Minibinder variants against a Nitrososphaerota response regulatory domain

The binder covers an exposed, largely hydrophobic helix and a neighboring loop on a response regulatory domain-containing protein from unclassified Nitrososphaerota. All structures and changes in binding described here are computed; none is measured.

Target sequence: MPRKKNILLIDPAPAASYMITMILKLNNFDVMPYSDPELAFSDFQKGVYDLILVDLEMKGINGFELYKRMRQIDDKVSVCFMTVLREKHLNEFKSSFPTFPSTRLVEKPVGTEDLLEILRLNLVDSE

Starting binder, 88 residues: DDDDEEFKAFIEDLAYAARQLMEDLKKRDDVSEELLEAVEELYDKALEVKRNPKDPDDGKEELPELADRLFDAIEEYLEKKDDDDDDD

Folding the sequences together gives this model.
Amino acid sequence: MPRKKNILLIDPAPAASYMITMILKLNNFDVMPYSDPELAFSDFQKGVYDLILVDLEMKGINGFELYKRMRQIDDKVSVCFMTVLREKHLNEFKSSFPTFPSTRLVEKPVGTEDLLEILRLNLVDSE
Amino acid sequence: DDDDEEFKAFIEDLAYAARQLMEDLKKRDDVSEELLEAVEELYDKALEVKRNPKDPDDGKEELPELADRLFDAIEEYLEKKDDDDDDD
Repeated sequence: MPRKKNILLIDPAPAASYMITMILKLNNFDVMPYSDPELAFSDFQKGVYDLILVDLEMKGINGFELYKRMRQIDDKVSVCFMTVLREKHLNEFKSSFPTFPSTRLVEKPVGTEDLLEILRLNLVDSE
Repeated sequence: DDDDEEFKAFIEDLAYAARQLMEDLKKRDDVSEELLEAVEELYDKALEVKRNPKDPDDGKEELPELADRLFDAIEEYLEKKDDDDDDD
């Protein structure tokens, strides 16, 4: 029986945070939700999480920049970004990070099947 | 009109997520009727707010309360699930 994966959820939208947390818990994930990205970073510790699920567009901070700072603390943690980005923001993102795999992007509104599939692809069981 | 569009998008996201959660819960054999009622209540209220946007204060006050009740019911369900699964 595989260990439960521990997800750090960073999404300042309360409804999305509640619903995503519920979906993940119902599907055998442990989840630590944060609505405040500064608090999430302040609390972040190496080795606690298997994956960071973070909103790419947060007020005052770019989710990708937050992830890069967290990677300086834990270089083994995986990431998936949630986004409502329209074409122009995606082009800017791809220009800045041309090798970032699209399989790490979750498009909002978040559907259960799509979310779980993306997480499964980006989480590797220890074998 | 931009604020109205953001609220409409928020309500659409909430209704969509509630439906997704309701469908997941209905697949399970061990979900209480109380839990199903909680998710249905949230879903129905989100649809009501979507159809009647002229009274947005009702949705702003009631929807968070319904979401909290659902969250509590799900946590209770998960605690029972852990006990039945004979954790480590």

The binder's first and third helices flank target Met19, Met22 and Leu26. The first also meets the target loop at Pro109 to Gly111, while the third runs past target Tyr18 and Lys25 toward Lys4. Each variant is compared with its parent, the best design at that point.

1. With F71L, predicted binding is about the same as the parent's. Binder Phe71, in the third helix, rests against target Tyr18 and Met22, whereas leucine reaches only Met22. The ring's contact with Tyr18 therefore seems dispensable here, but leucine offers no gain and the parent stays.

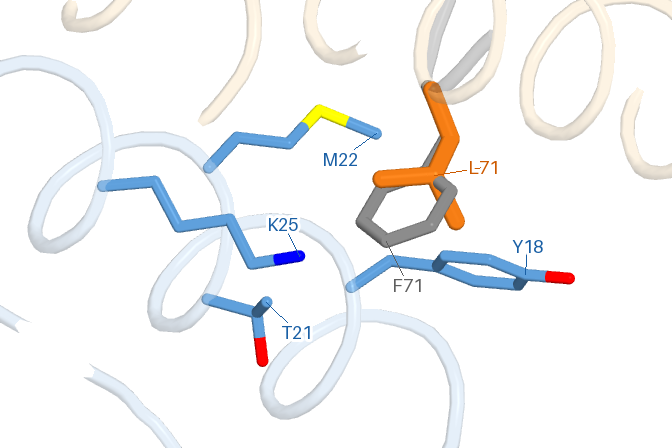
F71L beside target Tyr18, Met22 and Lys25, with the old side chain gray, the new one orange and target residues blue, as in all the close-ups. The close-ups each come from a single predicted structure, whose polar contacts are dashed; the text goes by what most predictions agree on, which may be fewer bonds.

2. The model suggests that D24Y loosens binding. Binder Asp24, late in the first helix, hydrogen-bonds to target Asn27, and the tyrosine variant has no reliable bound structure. A bulky ring may be a poor replacement for a short polar partner. Asp24 is retained.

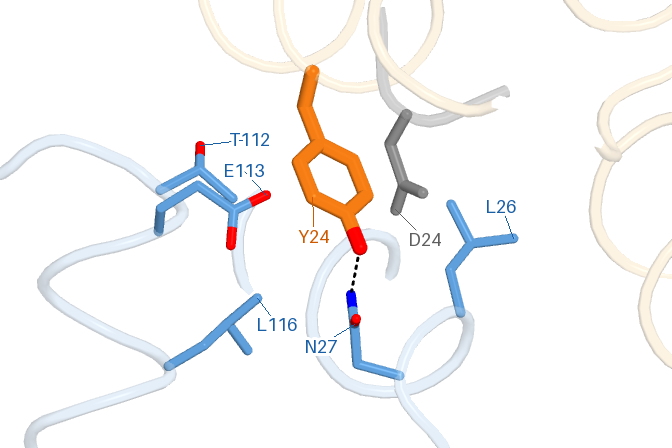
D24Y near target Leu26, Asn27 and Glu113.

3. The L78K variant is predicted to associate less readily than the parent. Binder Leu78, in the third helix, lies against target Lys25 and Leu26. The model cannot place the variant with confidence, so lysine's contacts are unknown; it may give up hydrophobic packing without finding enough in return. Leu78 remains.

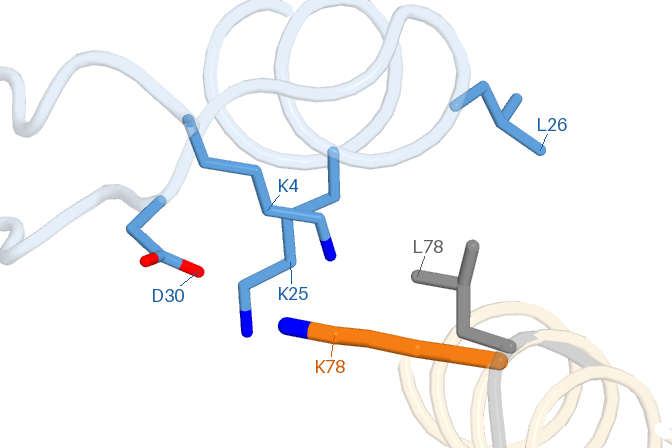
L78K laid onto the parent's pose, with target Lys4, Lys25, Leu26 and Asp30.

4. After D13W/R28A, modeled binding moves downward. Binder Asp13, in the first helix, only grazes target Pro109, while Arg28, in the following loop, leans on target Leu26 and hydrogen-bonds to its backbone. Alanine cannot make that side-chain bond, and tryptophan adds considerable bulk. With no dependable pose, neither can be singled out, and both are dropped.

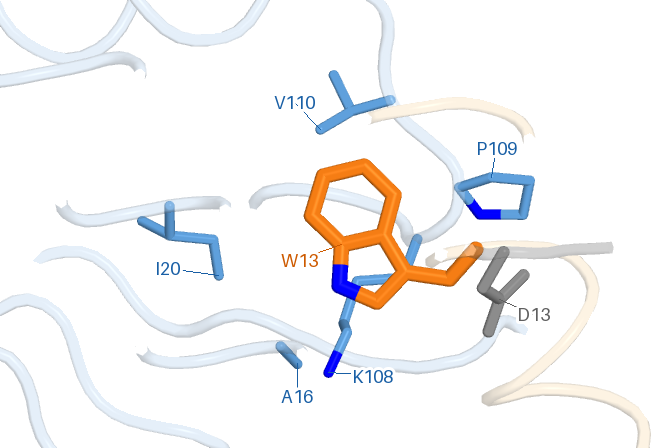
D13W among target Ala16, Lys108, Pro109 and Val110.

5. For the binder carrying E75V, predicted association is disfavored relative to the parent. Binder Glu75, in the third helix, forms a salt bridge with target Lys25. The variant's placement is uncertain, but valine has no charge to offer and is a poorer helix former. Glu75 stays.

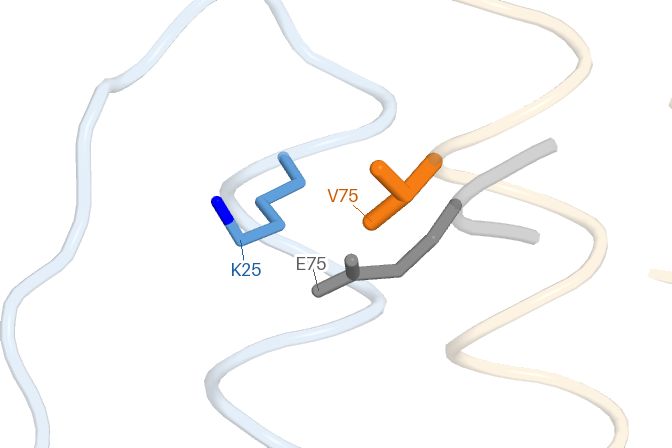
E75V opposite target Lys25.

6. With L25I/E75Y, predicted binding deteriorates. Binder Leu25, in the first helix, contacts target Leu26; isoleucine changes its shape, while tyrosine removes the charge that pairs with target Lys25. No convincing complex emerges. Losing the salt bridge would fit both this result and E75V, but the isoleucine's share is unknown. Neither substitution is kept.

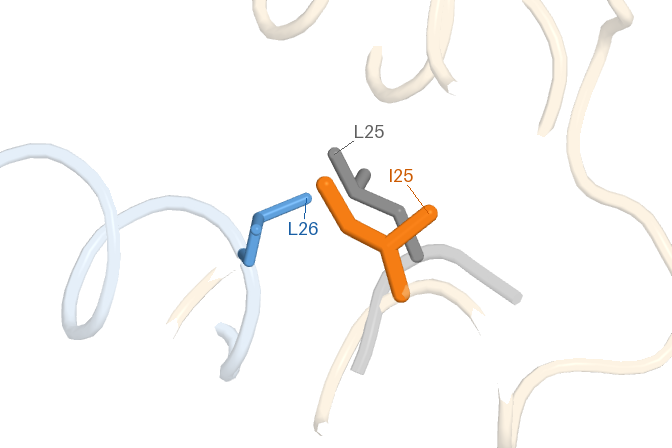
L25I beside target Leu26.

7. The model suggests that R28K weakens binding, and it leaves the docking unresolved. Lysine preserves the charge of binder Arg28 but lacks its reach and its flat guanidinium group. The arginine's packing and backbone hydrogen bond at target Leu26 probably depend on that geometry, so charge alone seems insufficient. Arg28 is retained.

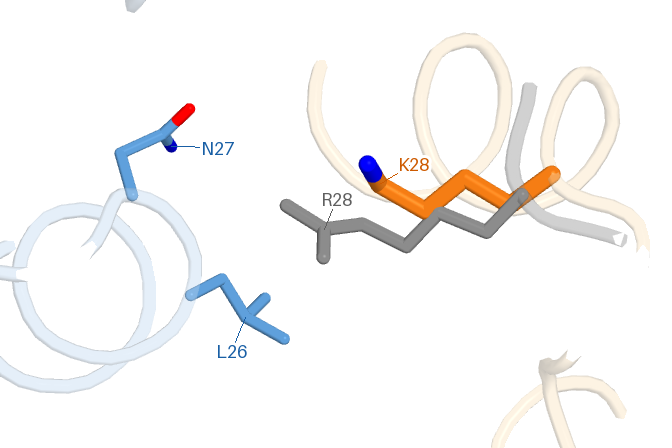
R28K laid onto the parent's pose, with target Leu26 and Asn27.

8. The L78Y variant is expected to associate less readily than the parent. No trustworthy pose shows what replaces the contacts of binder Leu78 with target Lys25 and Leu26. A rigid ring may fit poorly at the end of the target helix, and the parent is unchanged.

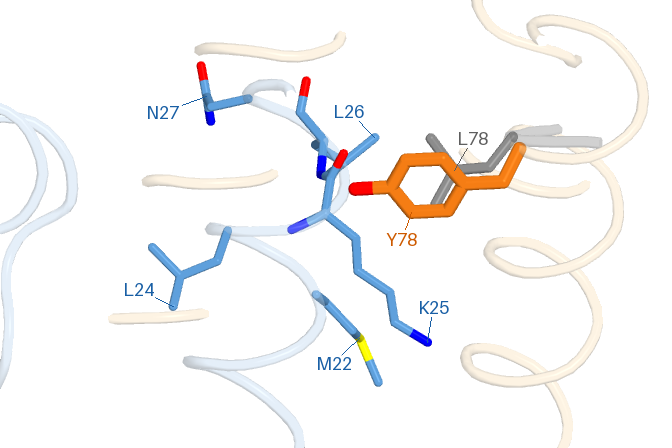
L78Y laid onto the parent's pose, with target Met22, Lys25, Leu26 and Asn27.

9. After L78R, modeled binding moves upward. Binder Arg78 gives up leucine's contact with target Leu26 but still lies along Lys25, hydrogen-bonds to the backbones of Lys25 and Phe29, and forms a salt bridge with Asp30. Binder Phe71 and Glu75 also gain packing on target Lys25, as does binder Asp24 on target Leu26. These gains apparently outweigh the nearby positive charges of target Lys4 and Lys25. Since lysine and tyrosine both fall short, the likely advantage is arginine's combination of length, charge and hydrogen-bond donors. This variant becomes the parent.

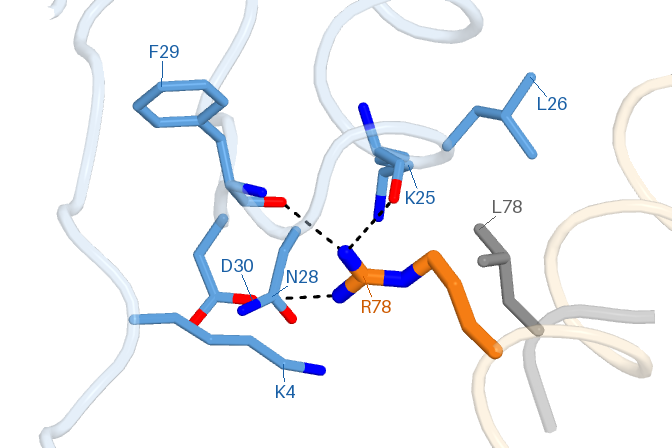
L78R among target Lys4, Lys25, Phe29 and Asp30.

10. For the binder carrying I74F, predicted association is strongly disfavored. Binder Ile74 sits in the third helix against target Met22 and Leu26, at the heart of the hydrophobic patch. The variant finds no reliable pose, perhaps because the ring is too large for this space. Ile74 stays.

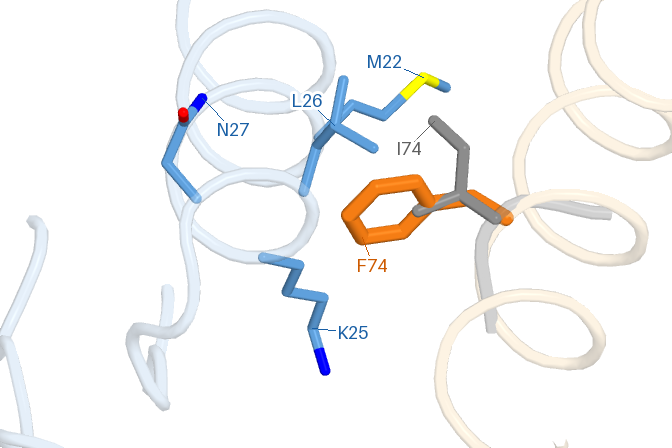
I74F laid onto the parent's pose, with target Met22, Lys25 and Leu26.

11. With F10E, predicted binding improves greatly. Binder Phe10, early in the first helix, touches target Ala15, and glutamate does the same, so the contacts do not explain the gain. A polar residue may simply suit this edge of the interface better than a large hydrophobic ring. Glu10 is carried forward.

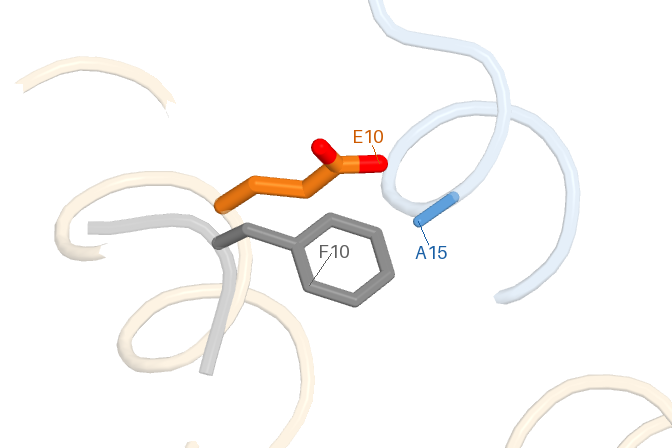
F10E beside target Ala15.

12. The model suggests that D13H/Q20G tightens binding. Binder Asp13 has no consistent contact in the parent, whereas His13 nestles against target Ala16, Lys108, Pro109 and Val110 and hydrogen-bonds to the Val110 backbone. Further along the first helix, Gly20 loses glutamine's hydrogen bond to the backbone of target Thr112 and only brushes that residue. Binder Glu10 gains a hydrogen bond to the target Ala15 backbone and binder Leu21 gains contact with target Leu26, while the salt bridge from binder Lys27 to target Glu113 disappears. Histidine's compact polar ring plausibly suits the loop, but neither substitution is tested alone. Both enter the parent.

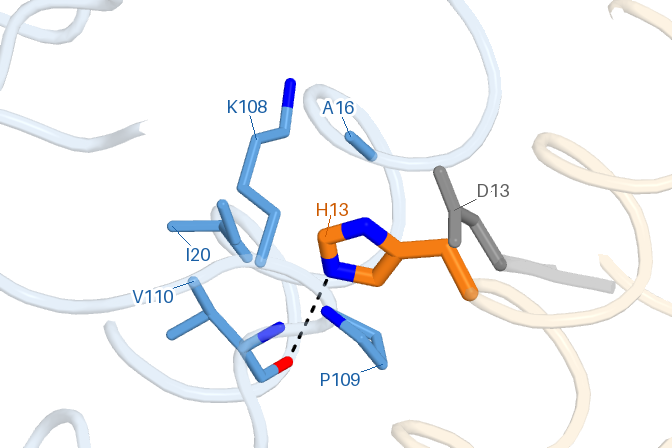
D13H among target Ala16, Lys108, Pro109 and Val110.

13. The L21F/L70F variant is predicted to associate far less readily than the parent. Binder Leu21 contacts target Met22, Ile23 and Leu26 from the first helix, and binder Leu70 meets Met22 from the third. Two rings could overcrowd this shared patch, although the pose is too uncertain to show it. Both leucines are kept.

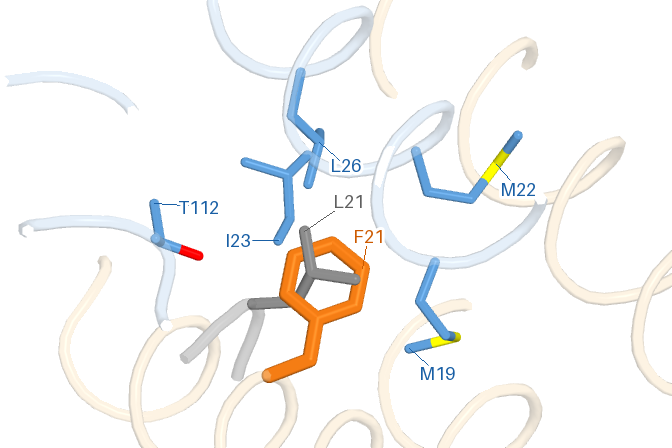
L21F near target Met19, Met22, Ile23 and Leu26.

14. After L70F alone, modeled binding moves downward. Binder Phe70 keeps target Met22 and adds Tyr18, which also gains a hydrogen bond from the backbone of binder Ala67. However, binder Leu21 loses target Leu26, and the hydrogen bonds from binder Asp24 to target Asn27 and binder Asp68 to target Tyr18 break. The ring seems to unsettle the wider interface. The steeper fall with L21F/L70F suggests that Phe21 adds a cost, at least in that pairing. Leu70 remains.

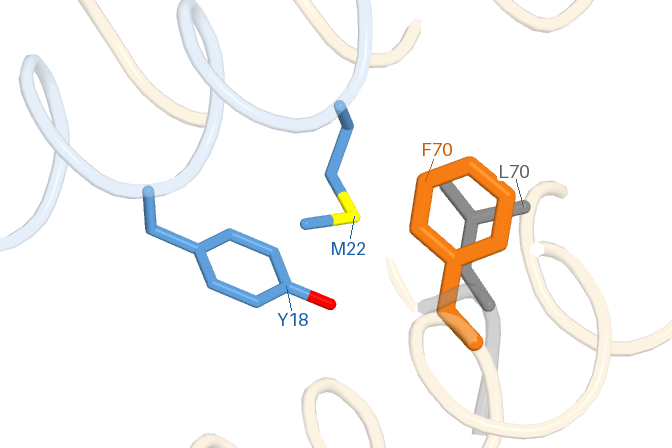
L70F beside target Tyr18 and Met22.

15. For the binder carrying Y16K, predicted association is less favorable. Binder Tyr16, in the first helix, covers target Pro109, Val110 and Gly111 and hydrogen-bonds to Asp114. Lysine touches the same loop but bonds to the Pro109 backbone instead, and binder Arg78 loses its packing on target Lys4. A flat ring that also reaches Asp114 probably suits the loop better than a flexible chain. Tyr16 stays.

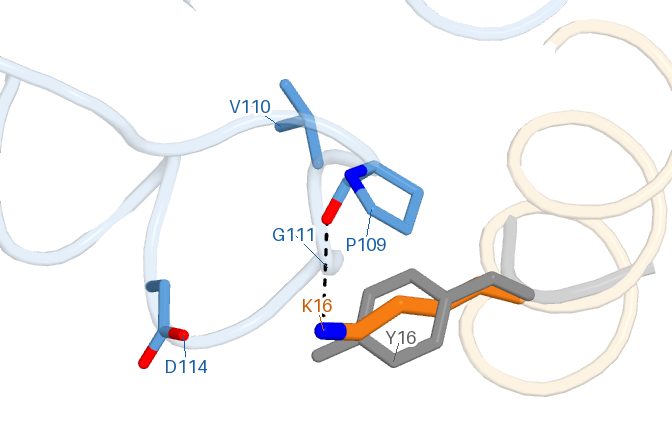
Y16K with target Pro109, Val110, Gly111 and Asp114.

16. With A9E/L70F, predicted binding deteriorates sharply. Binder position 9, in the first helix, makes no lasting target contact as either residue. Phe70 still meets target Met22, but binder Leu21 loses target Met22 and Leu26, and binder Asp24 loses its bond to target Asn27. This resembles the disruption from L70F alone; why adding Glu9 deepens it is unclear from the contacts. Both are discarded.

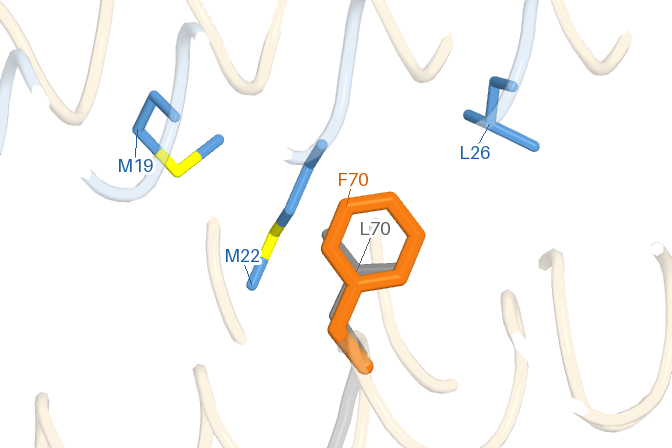
L70F in the A9E/L70F variant, with target Met19, Met22 and Leu26.

17. The model suggests that I74F, now on the current parent, greatly loosens binding. Binder Phe74 keeps target Met22 and Leu26 and adds Lys25, but the first helix sits differently. Binder Glu10 and His13 lose target Ala15 and Ala16, respectively, and binder Ala9 meets target Val84. Glu10 ends up near the like charges of target Asp55 and Glu57. The ring appears to be accommodated only by shifting the binder, so Ile74 is retained.

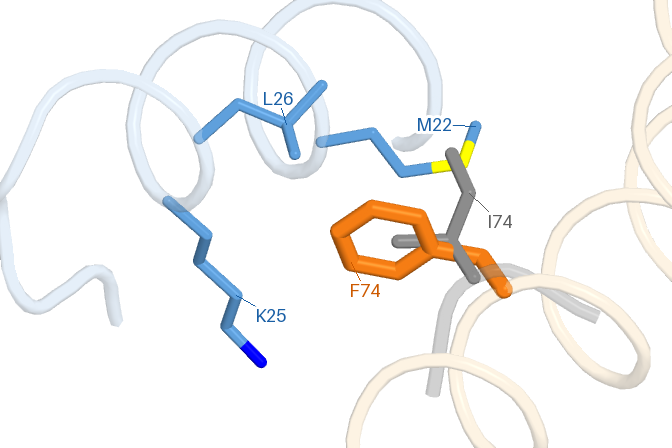
I74F with the parent laid onto the variant's pose, beside target Met22, Lys25 and Leu26.

18. The G20P variant is predicted to associate far less readily than the parent. Binder Gly20 skims target Thr112, and proline adds only a glancing contact with Gly111. Meanwhile binder Leu21 loses target Met22, and binder Asp24 loses its bond to target Asn27. Proline lacks a backbone amide hydrogen and likely distorts the helix carrying these residues. Gly20 stays.

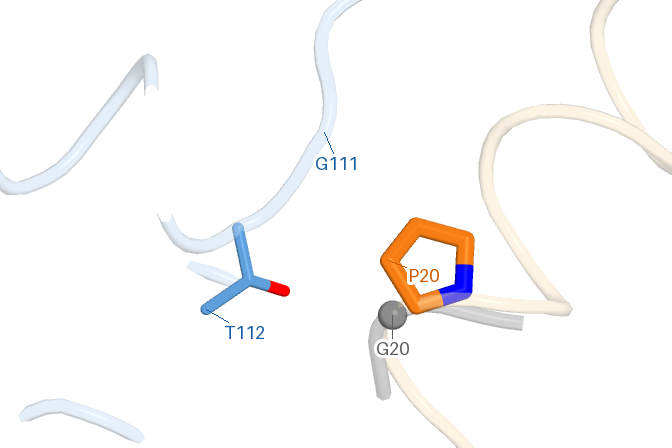
G20P near target Gly111 and Thr112.

19. After D24Q, modeled binding moves downward. Binder Gln24 keeps the hydrogen bond to target Asn27, adds one to Glu113 and rests on Thr112, so the contacts do not account for the decline. Together with D24Y, the result suggests a preference for aspartate's short reach or its charge. Asp24 is kept.

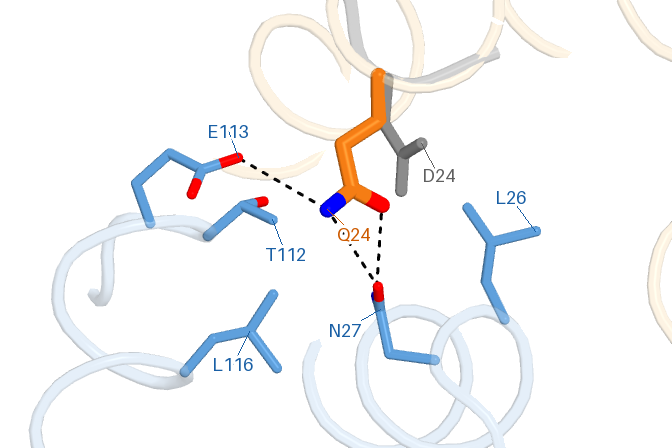
D24Q near target Asn27, Thr112 and Glu113.

The best design is F10E/D13H/Q20G/L78R, which has a confidently modeled interface and is predicted to bind far better than the starting binder.

Final sequence: DDDDEEFKAEIEHLAYAARGLMEDLKKRDDVSEELLEAVEELYDKALEVKRNPKDPDDGKEELPELADRLFDAIEEYREKKDDDDDDD

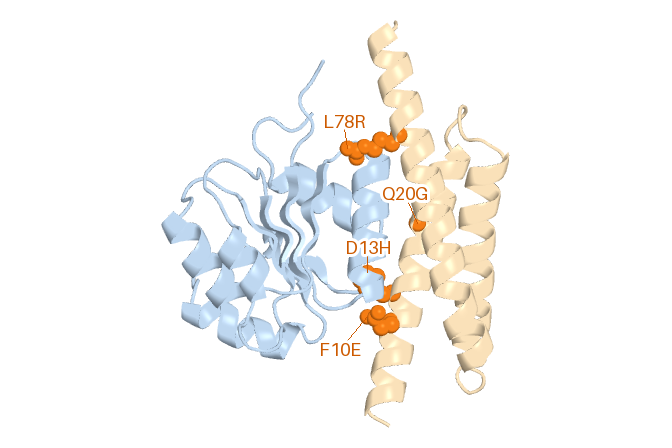
The final complex, with the target pale blue, the binder pale orange and the side chains that differ from the start as orange spheres.

The predictions favor a close aliphatic fit over target Met19, Met22, Ile23 and Leu26. Binder Leu21, Leu25, Leu70 and Ile74 cover much of this patch, supported by Phe71 and Tyr77, with Leu14, Ala17 and Leu42 on Met19. Leucine is tolerated at binder position 71 in the starting design, but phenylalanine is disfavored at 70 and 74, and probably at 21.

Around that patch, the predictions favor particular polar side chains on the binder: Asp24 for target Asn27, Arg28 for the Leu26 backbone, Glu75 for Lys25, and Arg78 for Asp30 and the nearby backbone. Lysine replaces neither arginine. Binder position 10 prefers glutamate to phenylalanine beside target Ala15, and the target loop around Pro109 is best served by binder Tyr16 and His13, the latter supported only in combination with Gly20. The changes to avoid are extra bulk in the center, proline within the first helix, and removal of the acid facing target Lys25. An added contact is not enough in itself, since several variants gain one and are still predicted to bind less well.